A single tryptophan stands out among the leucines, valines and serines of this largely helical site on MobC, a bacterial plasmid mobilization relaxosome protein.

Target sequence: MAKRKRDVPVLFWVSAEELELIRQKMQQYGTENLSAYLRKMALDGYVVQLDLPELKELVSLMRYSSNNLNQLTRKVHETGRVYDADLEDISQRQKQLWEGVKEILTQLSKLS

Starting 75-residue minibinder: GLEERRRELEALWEETDAKIEHPELRRLVRQDHELWDALIERIAEAGGPEAERVRARLYDMLIEEAREVIAVANQ

Every structure and binding verdict here came from computation, not from experiment. Each round mutated the parent sequence, meaning the best design up to that point, and was judged against it. Residues marked "target" belong to MobC, and all others to the binder.

## Round 1: W36H/E50I/E65S

W36, on helix 2, lay against target L69, I90 and Q94 and hydrogen-bonded to that glutamine. On helix 3, E65 touched target W98, while E50 had no steady partner.

Predicted binding was reduced, and the parent sequence stayed. The variant could not be placed confidently on MobC. Histidine may be too small and polar to replace the indole, though the other mutations could share the blame.

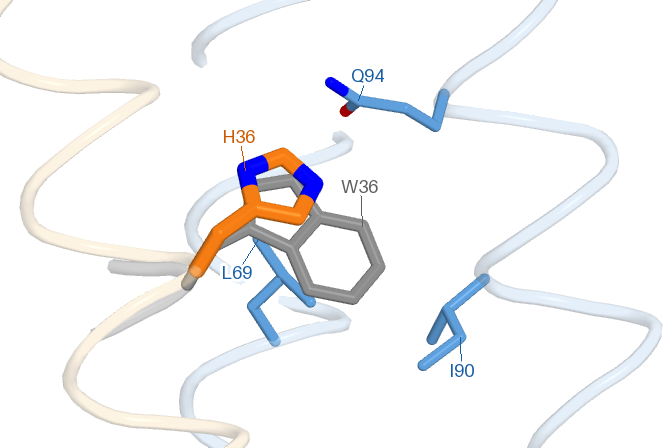
W36H overlaid on the parent's pose, with the old side chain gray, the new one orange, and target L69, I90 and Q94 blue. Dashes in these pictures mark polar contacts in a single prediction; the description keeps to bonds found in a majority of the models.

## Round 2: H33L/L35I

Both positions sat on helix 2, where L35 rested on target S66 and L69 and H33 made no consistent contact.

The calculation disfavored the pair and found no reliable pose. Isoleucine keeps leucine's hydrophobicity but branches next to the backbone, which may fit this helical position poorly. Its effect was not separated from that of H33L.

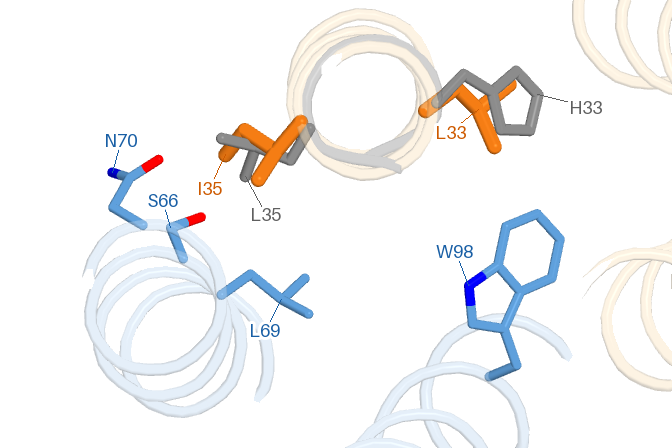
L35I and H33L with target S66, L69, N70 and W98.

## Round 3: E21Y/I43F/L62A

Loop residue E21 touched target Y46 and made a backbone hydrogen bond to it. I43 on helix 2 met target V82, and L62 on helix 3 grazed target Q94.

This combination reduced predicted binding and left the binder's placement uncertain. A phenyl ring might crowd the target loop near position 43, but there were no dependable contacts to confirm that.

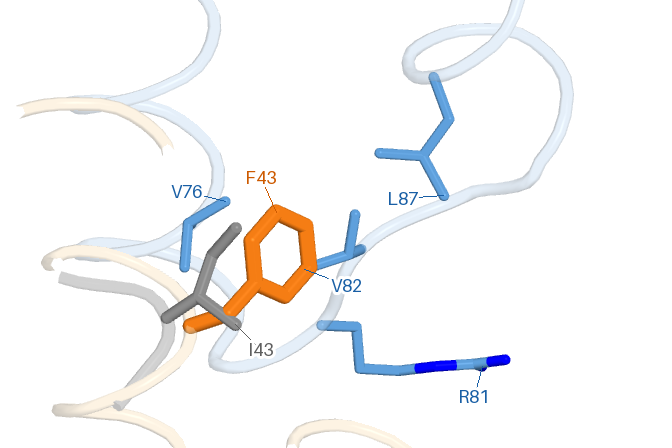
I43F overlaid on the parent's pose, beside target V76, R81, V82 and L87.

## Round 4: H22F/D32H/E65G

H22, in the loop, contacted target V48 and L108 and made a backbone hydrogen bond to target Y46. D32 on helix 2 lay against target M62 and L97 and hydrogen-bonded to target Q94. E65 leaned on target W98.

Predicted binding was greatly improved, and this became the parent sequence. The pose shifted: F22 met target L50, while H32 contacted target M62, S65, S66 and L69, with a hydrogen bond to target S65. G65 only brushed target W98, and L25, L28 and V29 gained target L58, V59 and M62, respectively. Removing two carboxylates from mostly nonpolar surroundings plausibly helped, although no single mutation can be credited.

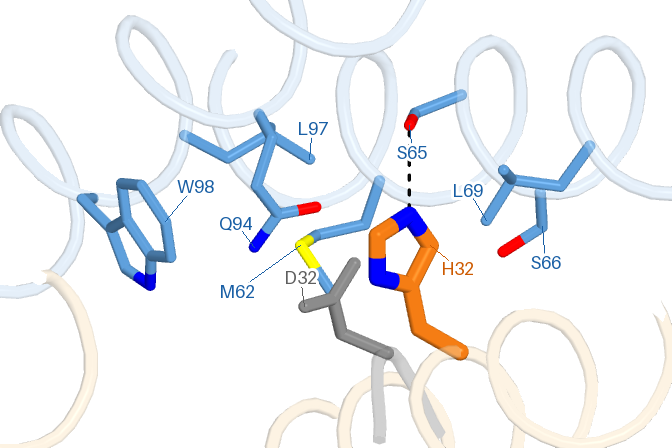
D32H among target M62, S65, S66, L69, Q94, L97 and W98.

## Round 5: H32Q/W36F/V72A

H32 and W36 both touched target L69 and hydrogen-bonded to target S65 and Q94, respectively. V72, late in helix 3, contacted target K102.

The variant was disfavored by the calculation. Q32 hydrogen-bonded to target S65, S66 and the backbone of target M62, and A72 still reached target K102. F36 kept the tryptophan's neighbors but could not donate its hydrogen bond. That loss, or the smaller side chains, may have outweighed the new polar contacts.

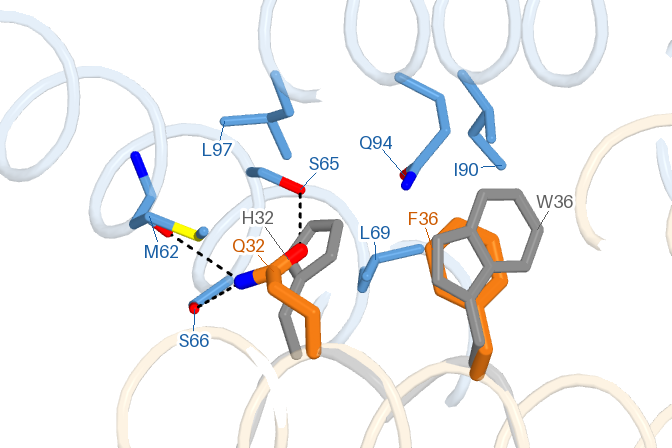
H32Q and W36F with target M62, S65, S66, L69, I90 and Q94.

## Round 6: E21D/G65F

In the parent sequence, E21 skimmed target Y46, and G65 had only a glancing contact with target W98.

Predicted binding was sharply reduced. F65 did reach target Q94, K95 and W98, but D21 had no steady partner, and L28, V29 and M61 lost their contacts with target V59, M62 and W98, respectively. The ring may have acted as a wedge, gaining local contact at the expense of the wider fit.

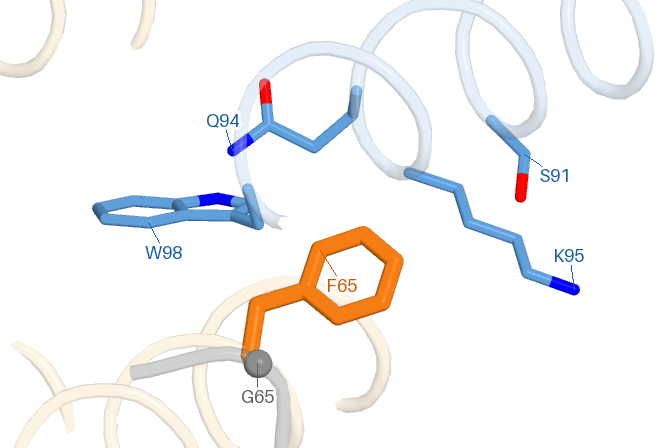
G65F beside target S91, Q94, K95 and W98.

## Round 7: L62S/G65T

L62 by now rested against target Q94 and W98, with G65 a helical turn away at the edge of that tryptophan.

The calculation strongly disfavored these mutations. T65 and V29 touched target W98, but S62 made no lasting contact. W36 lost its hydrogen bond to target Q94, and F22 and L58 left target L50 and L87. Losing a leucine while adding a branched side chain nearby probably disturbed the seating of helix 3.

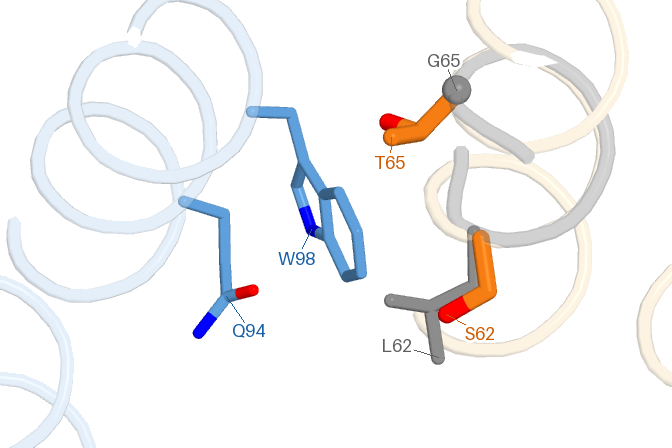
L62S and G65T near target Q94 and W98.

## Round 8: R42Y/V72A

R42, late in helix 2, ran along target T73, V76 and H77 and hydrogen-bonded to the histidine. V72 sat against target K102.

A large reduction in predicted binding followed. Y42 kept target V76 and H77 but lost the threonine contact and the hydrogen bond, while A72 retained its lysine neighbor. Arginine's flexible reach may matter here, although V72A also appeared in round 5 and could have contributed both times.

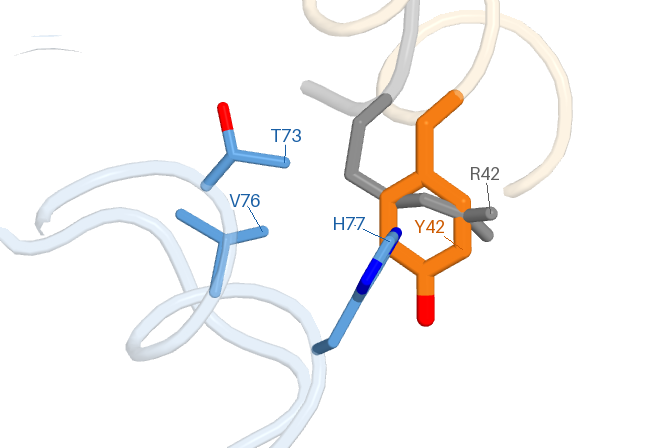
R42Y with target T73, V76 and H77.

## Round 9: L35W/A73D

L35 covered target S66 and L69, while A73, near the binder's C terminus, just reached target L105.

Predicted binding was much reduced, and no trustworthy pose emerged. Tryptophan may have been too bulky against the target helix, and aspartate would be a poor neighbor for a leucine.

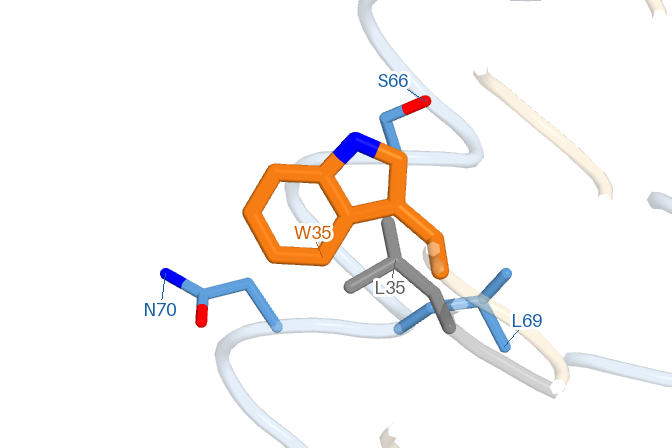
L35W beside target S66, L69 and N70.

## Round 10: L25Q/L58F

Both residues made leucine-to-leucine contacts: L25, early in helix 2, with target L58, and the binder's own L58, on helix 3, with target L87.

The pair was heavily disfavored by the calculation, which could not settle on a complex. Glutamine would put an amide on a greasy patch, while phenylalanine might overfill its space.

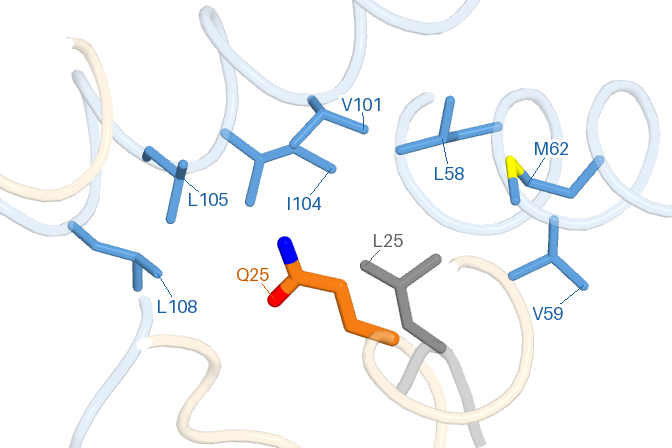
L25Q overlaid on the parent's pose, near target L58, V59, M62, V101, I104 and L105.

## Round 11: L25S/E68D

L25 touched target L58. E68, on helix 3, formed a salt bridge with target K102 while sitting near the like-charged target E99.

These mutations greatly reduced predicted binding, with no credible placement of the binder. Serine would give up nonpolar surface, and aspartate's shorter reach might break the salt bridge.

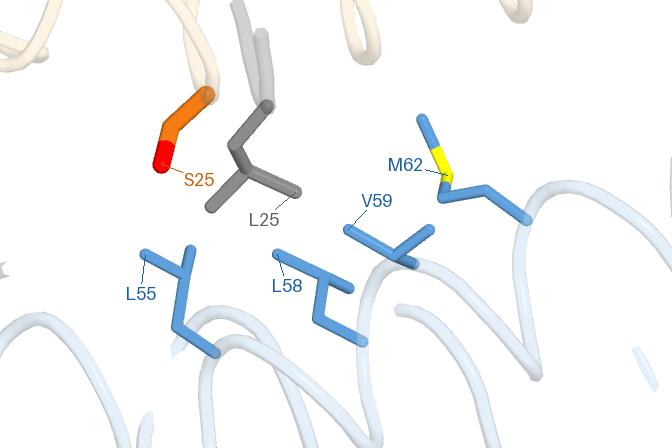
L25S with target L55, L58, V59 and M62.

## Round 12: L28R/H32T/A46H

Along helix 2, L28 met target V59 and R63, H32 spanned target M62, S65, S66 and L69, and A46 grazed target G80.

The calculation strongly disfavored the variant and left its pose unresolved. Repulsion between R28 and target R63 is one plausible cause, and threonine's inability to cover as much surface as histidine is another.

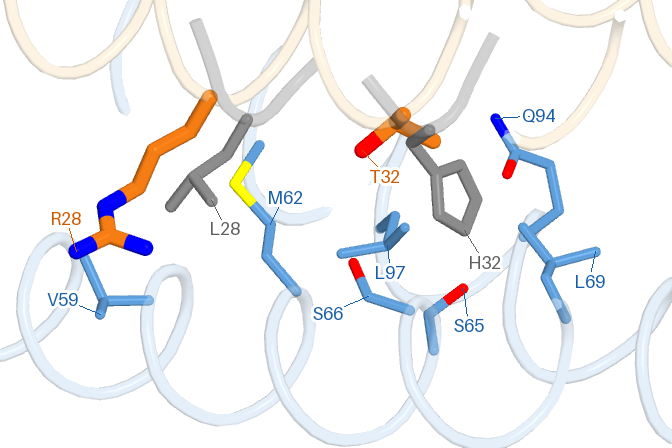
H32T and L28R near target V59, M62, S65, S66 and L69.

## Round 13: E21K/R42K/M61I

E21 lightly touched target Y46, and R42 contacted target T73, V76 and H77. M61, on helix 3, stretched across target S91, Q94 and W98.

Predicted binding was reduced. In a shifted pose, K21 had no steady partner, K42 made only a backbone hydrogen bond to target H77, and I61 fell short of target W98. H32 also lost its bond to target S65. Preserving charge or hydrophobicity apparently did not make up for altered shape.

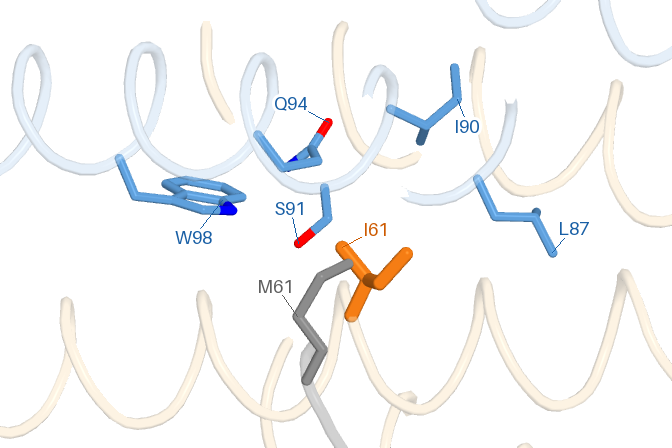
M61I among target L87, I90, S91, Q94 and W98.

## Round 14: L35Y/V72L

Both side chains grew here. L35 had lain on target S66 and L69, and V72 on target K102.

The result was greatly reduced predicted binding, without a dependable pose. Isoleucine, tryptophan and tyrosine at position 35 had all accompanied this kind of result, suggesting a preference for leucine's shape, though none was tested alone.

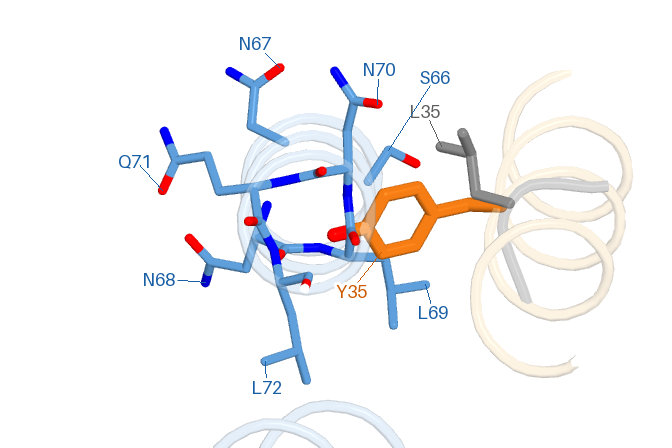
L35Y overlaid on the parent's pose, along target S66 through L72.

## Round 15: T16L/A51S

Neither T16 on helix 1 nor A51 on helix 3 had a steady contact with MobC.

The calculation favored the pair, making it the new parent sequence. L16 reached target W98, as did W13, while S51 stayed off the interface. V29, H32 and M61 gave up contacts with target M62, L69 and W98, respectively. Nonpolar cover of the target tryptophan from helix 1 is a likely explanation, but an indirect effect of A51S cannot be excluded.

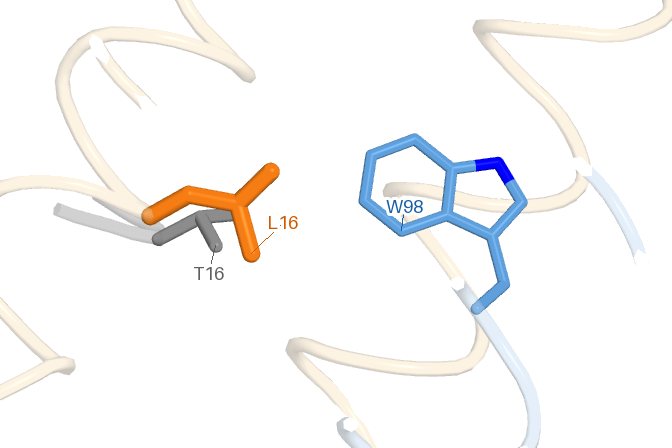
T16L beside target W98.

## Round 16: H33L/L39E

On helix 2, H33 still lacked a steady partner, and L39 rested against target L72 and T73.

Predicted binding was improved, and both mutations entered the parent sequence. L33 and V29 took over target W98 from W13 and L16. E39 lay along target L69 and T73 and hydrogen-bonded to target N70 and T73. F22 and L25 gained target L108 and L105, while H32 lost its bond to target S65.

Glutamate may suit this border, offering its carbon chain to a leucine and its carboxylate to polar neighbors. H33L had also appeared in round 2, so that setback probably reflected L35I or the different background.

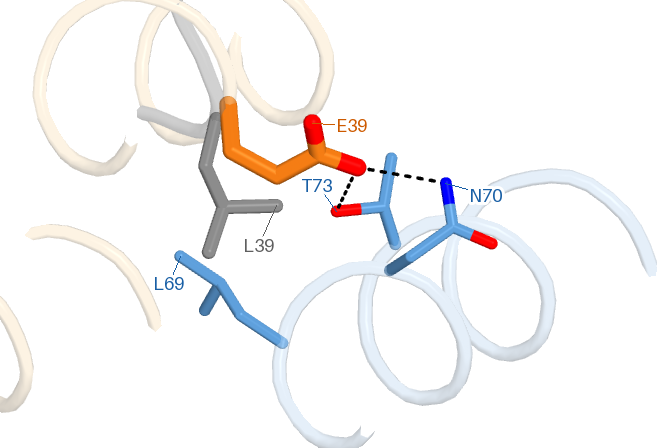
L39E with target L69, N70 and T73, the earlier binder overlaid on the new pose.

## Round 17: W36L/A46F/E68D

W36 contacted target L69, I90 and Q94, now with a hydrogen bond to target S65. A46 touched target H77, and E68 held its salt bridge to target K102.

This set was strongly disfavored by the calculation. L36 kept only target L69, and D68 touched the lysine without forming the salt bridge. F46 added target V76, and R57 paired with target E88, but these gains apparently could not offset the losses.

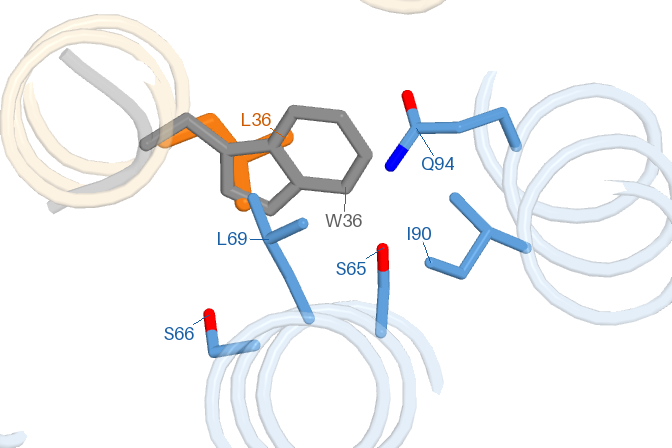
W36L among target S65, S66, L69, I90 and Q94.

## The best design and what MobC wants

The round 16 design was the best overall. It carried T16L/H22F/D32H/H33L/L39E/A51S/E65G, with a confidently modelled interface and greatly improved predicted binding over the start.

Final sequence: GLEERRRELEALWEELDAKIEFPELRRLVRQHLELWDAEIERIAEAGGPESERVRARLYDMLIEGAREVIAVANQ

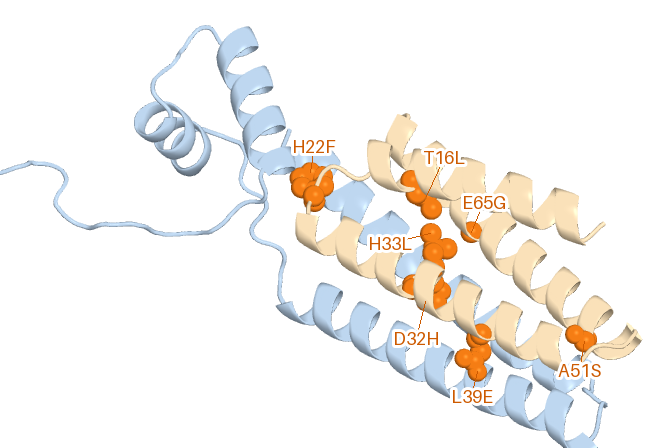
The final complex, with MobC pale blue, the binder pale orange, and side chains changed from the start as orange spheres.

Because mutations always came in groups, the preferences at single positions are inferences. The predictions favored a mostly hydrophobic face on helices 2 and 3, centered on W36, whose indole both covered target L69 and I90 and donated a hydrogen bond. Nonpolar F22, L25 and L28 covered the patch formed by target V59, M62, V101, I104, L105 and L108. V29, L33 and V69 gathered around target W98, while V54, L58 and M61 extended the face toward target L72, V82 and L87.

Polar residues were favored where they could reach a partner: H32 to target Q94, E39 to target N70 and T73, and E68 to target K102. Arginine was preferred at 42, near target H77, and E50 and R53 engaged the backbone of target V82.

The calculation disfavored variants that shrank W36, made position 25 polar, or shortened E68. It also disfavored those that replaced L35, although that residue had no steady contact in the final model. Near target W98, the predictions favored leucines at 16 and 33 with glycine at 65, where bulky or branched side chains appear best avoided.